# Reshaping a minibinder against toxin Y4kP

Our target is toxin Y4kP, from Gammaproteobacteria: MLIFWLEAAELDAIEILEYIAQDNITAAYGVYEAIQQQVNHLAEHPKLGRIRRVKGTRELVISGTPYIVAYRVMGEIIQILRILHGAQKWERQFLS

We start from a minibinder of 65 residues: QEPSARDRRIIRLLEVLEELYDRAPGNPEARAHIRRIVASAARRTRGSPEALRRIRRLLRRLAAQ

The predicted pose of the binder on its target:
């Protein structure tokens, strides 16, 4: 299957790289590459992420990081929608 | 010449990589990471002049001892 990154998700990954690098450049690269590698794994395992309440979407927890990738499967294309920090997603749900 | 949407995102990534390289130019692990990320960008680019220029610049800096 083909992996297609929406612009928002691409920007999310770059912003994560920048954010972590403020404190630890090596860790920032590691997280960025872990996201890329584990997302690419969806091409062979499109159902790895858990199903979400939003229709047609799944979430893949990125192992070794606090990040979650929101995606959906559309025919032979996997669309990467957003990358969310677990704490940030939690705050959006419960805080205003 | 205006870059494609793909190349605009690649250019943004390359700008970040250049800044991070400048902060830790001698770190072998960081250099290995940057090399892999730049190689991926080179395969994905639509070939806009700015994207190619930044890719070449990073590759030259990574080749320098």
């Amino acid at each position: 299957m083909l992996i297609f990154w929406l612009e928002a998700a691409e920007l999310d990954a770059i912003e994560i790289l920048e954010y972590i690098a403020q404190d630890n450049i090596t860790a920032a690269y590691g997280v960025y590459e872990a996201i890329q590698q584990q997302v690419n794994h969806l091409a062979e395992h499109p159902k790895l992420g858990r199903i979400r309440r939003v229709k047609g979407t799944r979430e893949l927890v990125i192992s070794g990081t606090p990040y979650i990738v929101a995606y959906r499967v559309m025919g032979e294309i996997i669309q990467i929608l957003r990358i969310l920090h677990g704490a940030q997603k939690w705050e959006r749900q419960f805080l205003s | 010449q205006e870059p494609s949407a793909r190349d605009r995102r690649i250019i943004r990534l390359l700008e970040v990589l250049e800044e991070l390289y400048d902060r830790a130019p001698g770190n072998p692990e960081a250099r290995a990471h940057i090399r892999r990320i730049v190689a991926s960008a080179a395969r994905r680019t639509r070939g806009s002049p700015e994207a190619l220029r930044r890719i070449r610049r990073l590759l030259r800096r990574l080749a320098a001892q």

The site is helical. The target offers a nonpolar patch of I14, L17, A21, Y29 and Y32, bordered by the acidic E7, E10, E18 and E33. The binder covers the patch with L13, V16 and L20 from helix 1 and A30, I34 and I37 from helix 2, while its arginines meet the acids.

All structures and binding effects here are computed, not measured, and may be mistaken. We compare each variant with the reference, the best design so far, and keep its swaps only if it ranks better.

## L20W and H33L

With L20W and H33L, the variant ranks far worse. In the reference, binder L20 nestles among target L17, A21 and Y29, and binder H33 hydrogen-bonds to target E33. Now no reliable pose emerges. Tryptophan may be too large, and leucine cannot keep that hydrogen bond.

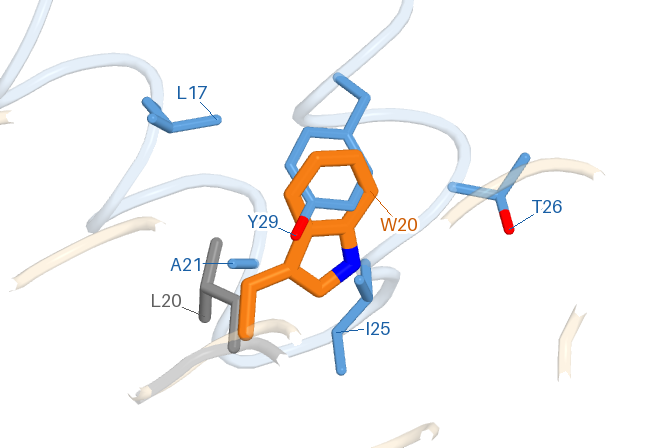
L20W overlaid on the reference pose near target L17, A21 and Y29, with the old side chain gray, the new one orange and target residues blue. The close-ups each come from a single predicted structure, whose polar contacts are dashed; some don't hold up in repeat predictions, and the text doesn't count them.

## R9S and A30F

R9S with A30F ranks worse, and the binder sits differently. Its position 9 leaves target E7 and E10 to hydrogen-bond with T26, while its position 30 moves from target Y29 to E10 and L11. Perhaps phenylalanine cannot fit where alanine does.

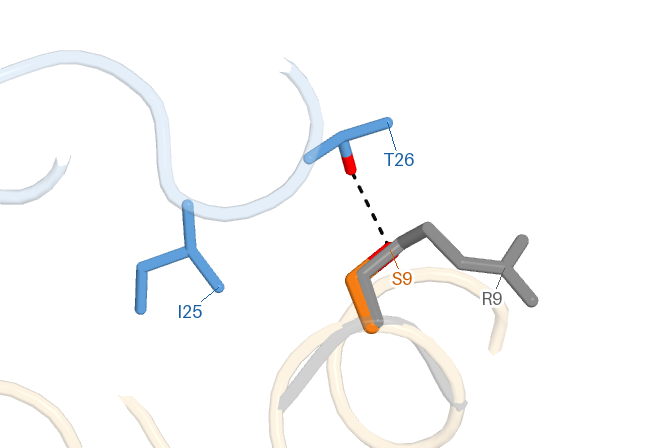
R9S near target I25 and T26, with the old binder overlaid on the new pose.

## V16R and I37Y

Together, V16R and I37Y are predicted to destabilize the complex greatly. Binder V16 normally rests against target L17 and E18, and binder I37 against target Y29, Y32 and E33. Larger, more polar replacements plausibly crowd both spots, leaving the pose uncertain.

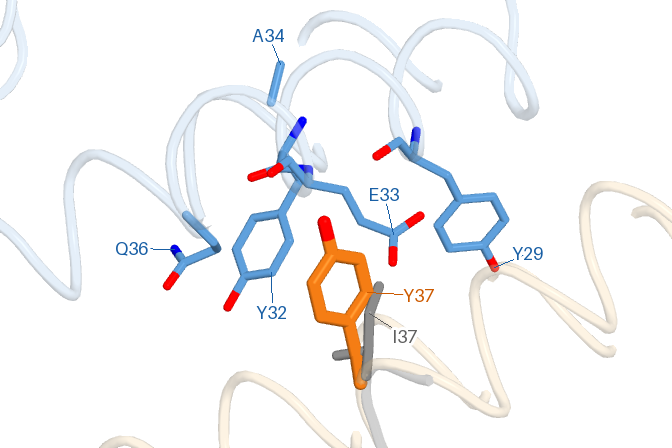
I37Y overlaid on the reference pose beside target Y29, Y32 and E33.

## R9E and V16N

The pair R9E and V16N ranks far worse, with no dependable pose. The first swap would put an acid beside target E7 and E10, inviting repulsion. The second would offer a polar amide to the target's nonpolar L17.

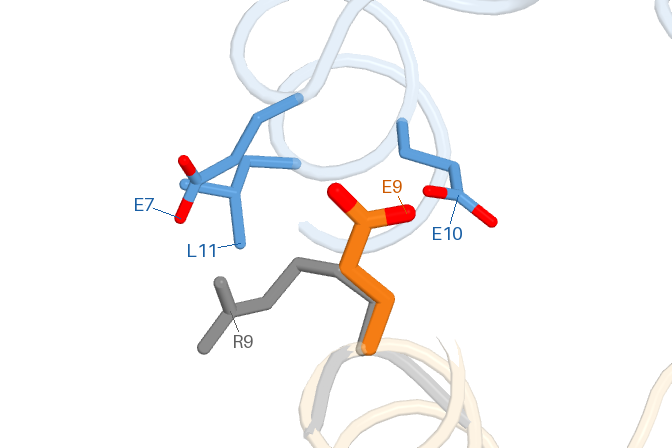
R9E placed on the reference pose near target E7, E10 and L11.

## R23N and I37N

Swapping in R23N and I37N gives a variant that ranks far worse and cannot be placed reliably. Binder R23 ordinarily reaches target I25 and hydrogen-bonds to the backbone of A21. Asparagine may be too short for that, and too polar to replace binder I37 against the target's tyrosines.

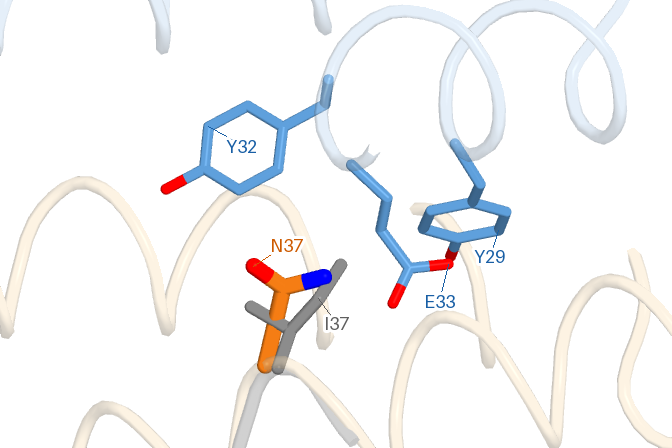
I37N overlaid on the reference pose by target Y29, Y32 and E33.

## R12M and R23F

R12M plus R23F is predicted to destabilize the complex. Binder position 12 gives up target I14 and a salt bridge to E18, landing on Y29 in a changed pose, while binder F23 ends up against target E10. These arginines may help orient the binder.

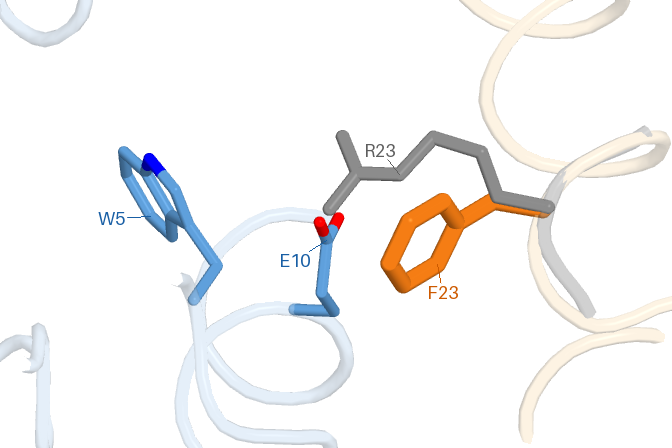
R23F near target W5 and E10, with the old binder overlaid on the new pose.

## L13Y and R36W

Take L13Y with R36W, and the design ranks far worse, its placement unresolved. Binder L13 fits against target I14 and Y32, where tyrosine may lack room. Tryptophan, meanwhile, cannot reproduce the salt bridge from binder R36 to target E33.

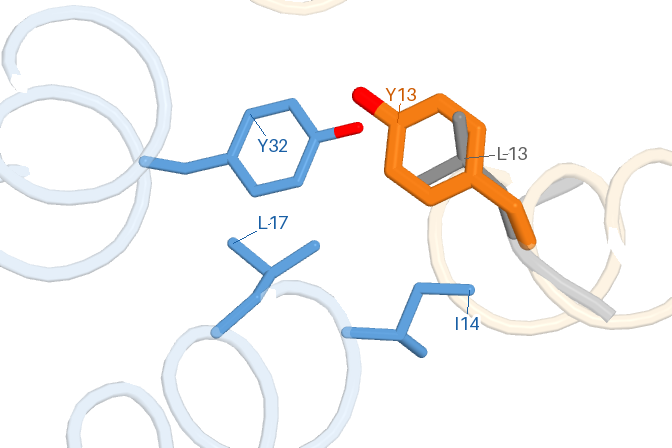
L13Y placed on the reference pose among target I14, L17 and Y32.

## L20W and R44H

L20W, this time with R44H, ranks far worse and yields no trustworthy pose. Histidine, shorter and mostly neutral, probably forfeits binder R44's salt bridge to target E10. Both W20 variants fare badly, suggesting crowding, though neither isolates that swap.

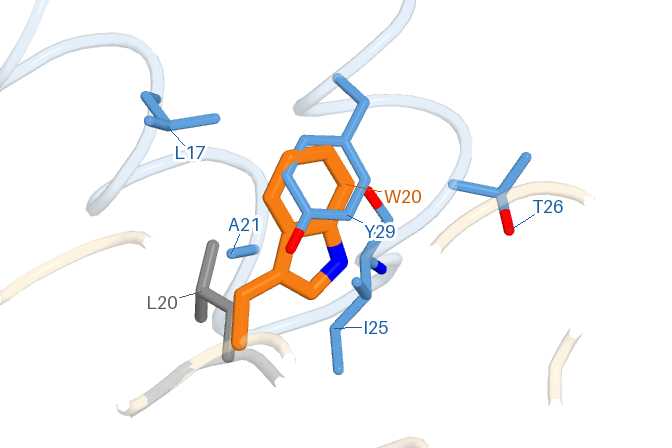
L20W overlaid on the reference pose among target L17, A21, I25 and Y29.

## Y21L and N27D

The variant carrying Y21L and N27D ranks worse. Before and after, binder position 21 only grazes target Y29, and binder loop position 27 only grazes target T26. The contacts do not explain this result.

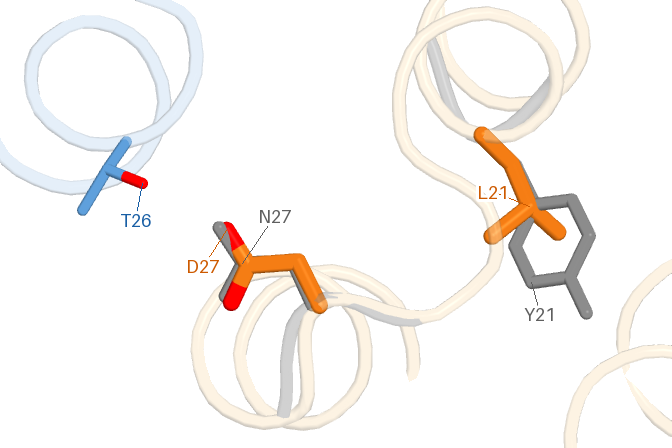
N27D and Y21L, shown with target T26.

## H33Y and R35S

H33Y and R35S are predicted to destabilize the complex severely, and no clear pose remains. Binder R35 has no lasting target contact, whereas H33 lies against target Y29 and hydrogen-bonds to E33. That casts suspicion on the bulkier tyrosine, although serine could also weaken helix 2.

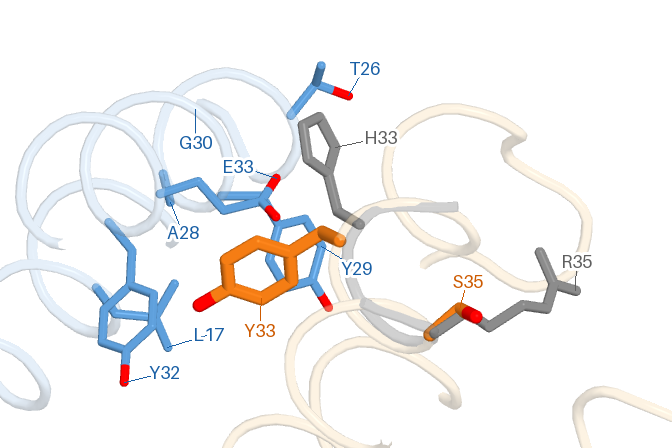
H33Y and R35S overlaid on the reference pose near target Y29, G30 and E33.

## L13I and R23Y

Combining L13I with R23Y ranks far worse, without a credible pose. Isoleucine branches closer to the backbone than leucine and may fit target I14 and Y32 poorly. Tyrosine may also fail to replace binder R23 at the backbone of target A21.

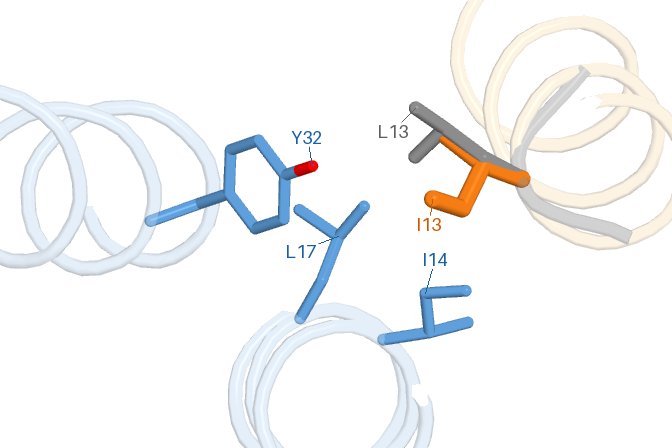
L13I placed on the reference pose by target I14, L17 and Y32.

## E19R and Y21L

With E19R and Y21L, the ranking is essentially unchanged, so the reference stays. Binder position 19 turns a like-charge encounter with target E18 into a salt bridge, while binder L21 still just brushes target Y29. Either the bridge adds little or Y21L offsets it.

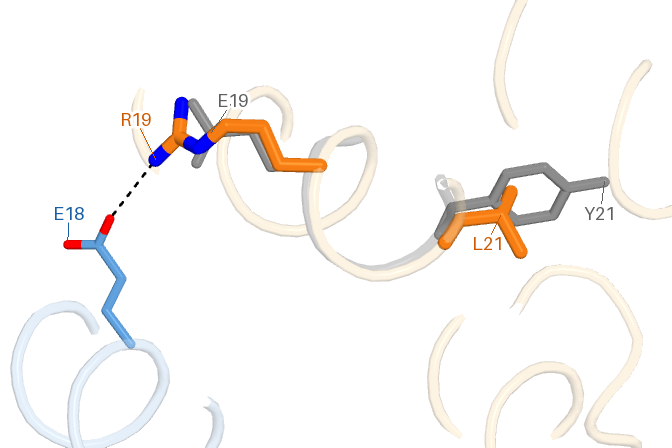
E19R and Y21L, shown with target E18.

## R9L and S48N

R9L with S48N ranks better and becomes the reference. Binder L9 keeps arginine's contacts with target E7 and E10 and adds L11, a natural nonpolar partner. Binder R6 also gains a salt bridge to target E10. Loop position 48 of the binder makes no steady contact either way, so R9L is the likelier contributor, though it is not tested alone.

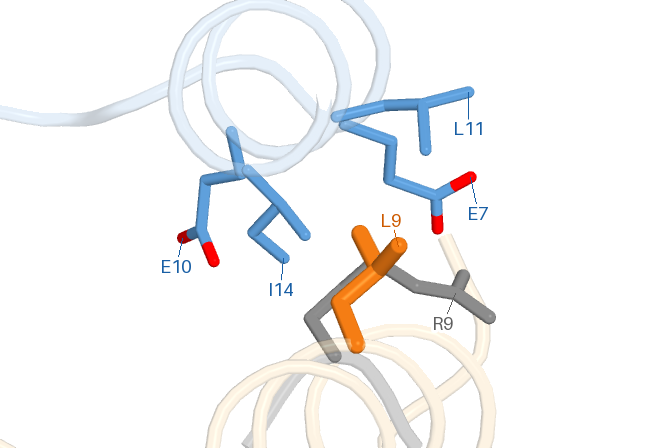
R9L beside target E7, E10, L11 and I14.

## L9I and L13P

Introducing L9I and L13P is predicted to destabilize the complex greatly, and the pose becomes uncertain. Proline lacks the backbone hydrogen a helix needs, so it probably distorts helix 1 just where it meets target I14 and Y32. Any effect of isoleucine near target L11 is impossible to separate out.

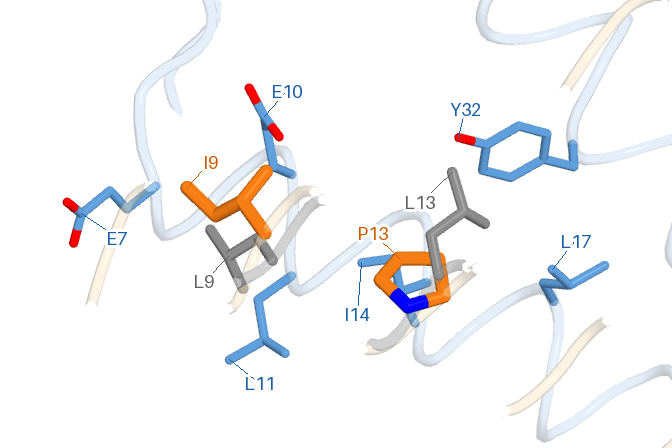
L9I and L13P overlaid on the reference pose near target L11, I14 and Y32.

## L9R and Y21F

L9R alongside Y21F ranks far worse. The restored binder R9 forms a salt bridge with target E10, but contact with target L11 disappears, as does binder R6's bridge. Binder position 21 still hardly reaches target Y29. This supports the inference that leucine suits position 9, even with acids nearby.

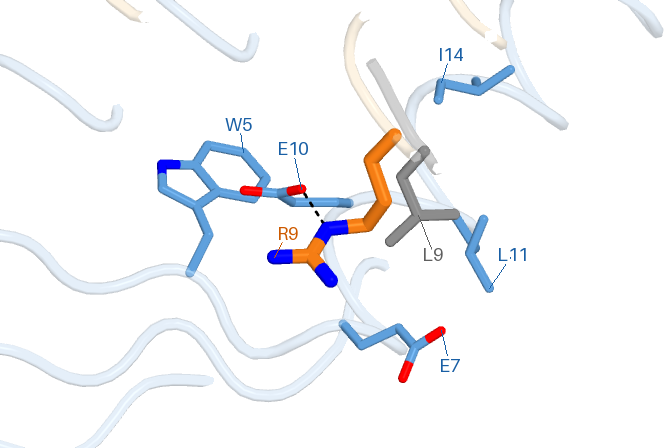
L9R beside target E7, E10 and L11.

## Q1D and R6V

Given Q1D and R6V, the binder ranks far worse and shifts pose. Its position 1 has no steady contact in either form, but position 6 trades the salt bridge with target E10 for a glancing touch on T26. That bridge may help anchor helix 1.

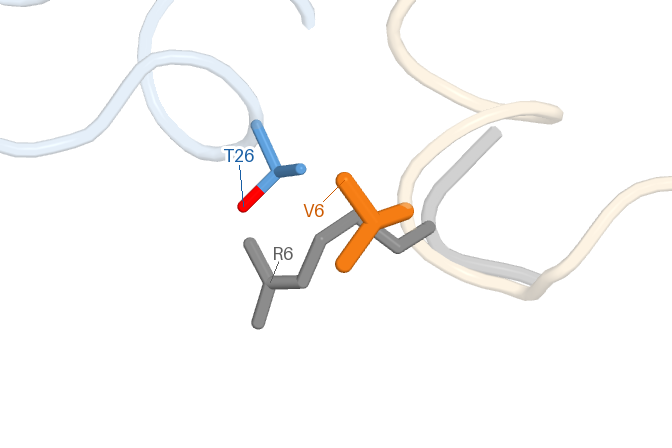
R6V near target T26, with the old binder overlaid on the new pose.

## R12Y and V16H

R12Y and V16H are predicted to destabilize the complex strongly, leaving no convincing pose. Tyrosine cannot supply binder R12's charge to target E18. Histidine, like the arginine and asparagine tried at binder position 16, would bring polarity against target L17.

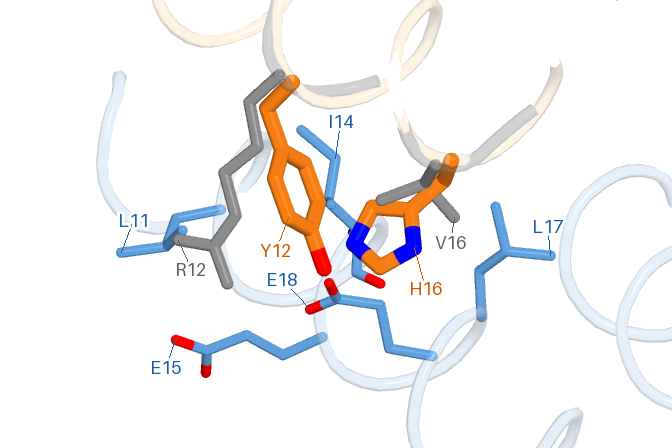
R12Y and V16H placed on the reference pose near target I14, L17 and E18.

## Y21F and I34L

Y21F with I34L is predicted to stabilize the complex, and both swaps join the reference. Binder position 34 still lies against target Y29, which binder position 21 still only skims. Elsewhere, binder A30 gains target T26 and binder H33 gains target G30, while binder R23 loses its hydrogen bond to target A21. Leucine may let helix 2 settle more closely, but neither swap can take sole credit.

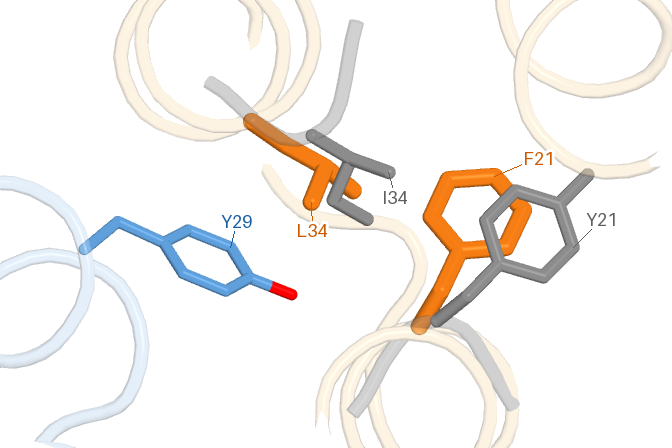
I34L and Y21F, shown with target Y29.

## H33R and R36N

The swaps H33R and R36N rank far worse. In the reference, both binder positions engage target E33, through a hydrogen bond and a salt bridge. In the altered pose, both turn to target E18, with binder R33 also against target I14 and E15. The original pairing probably helps hold helix 2 in place.

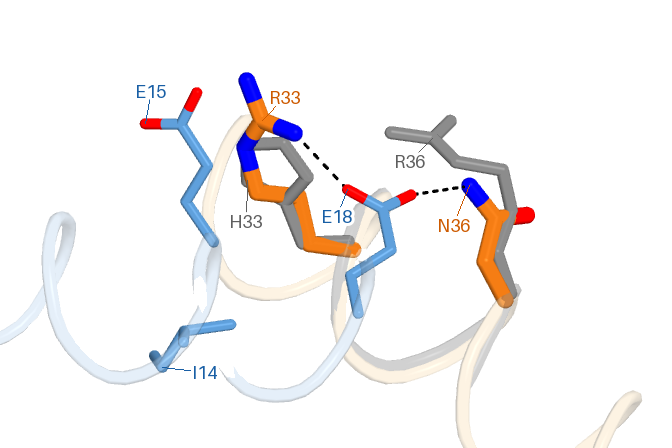
H33R and R36N near target I14, E15 and E18, with the old binder overlaid on the new pose.

## What the target wants

The best design carries R9L, Y21F, I34L and S48N, and ranks far better than the start, with a confidently predicted interface: QEPSARDRLIIRLLEVLEELFDRAPGNPEARAHLRRIVASAARRTRGNPEALRRIRRLLRRLAAQ

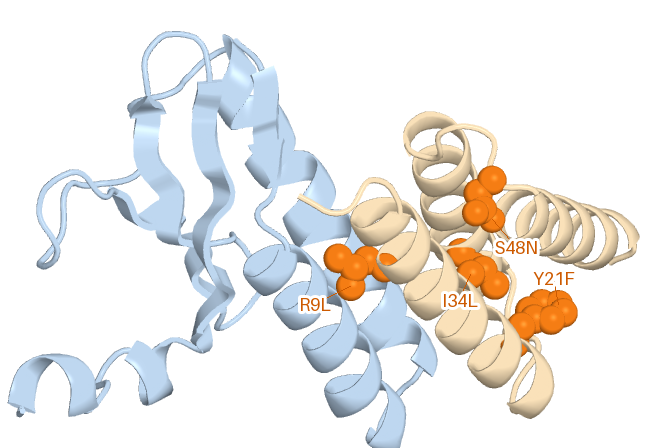
The whole complex, with the target pale blue, the binder pale orange and the side chains changed from the start as orange spheres.

The predictions favor a center of modestly sized nonpolar side chains. On helix 1, binder L9, L13, V16 and L20 cover target L11, I14, L17 and A21. On helix 2, binder A30, L34 and I37 gather around target Y29.

Around that center, they favor partners for the acids: binder R8 for target E7, R6 and R44 for target E10, R12 for target E18, and H33 and R36 for target E33. Yet an extra salt bridge is no guarantee of improvement, and binder position 9 appears better served by leucine.

Because the swaps come in pairs, lessons about single positions remain inferences. Still, the predictions favor keeping those charge partners, avoiding bulky rings or polar groups at binder positions 13, 16, 20, 30 and 37, and leaving proline out of helix 1.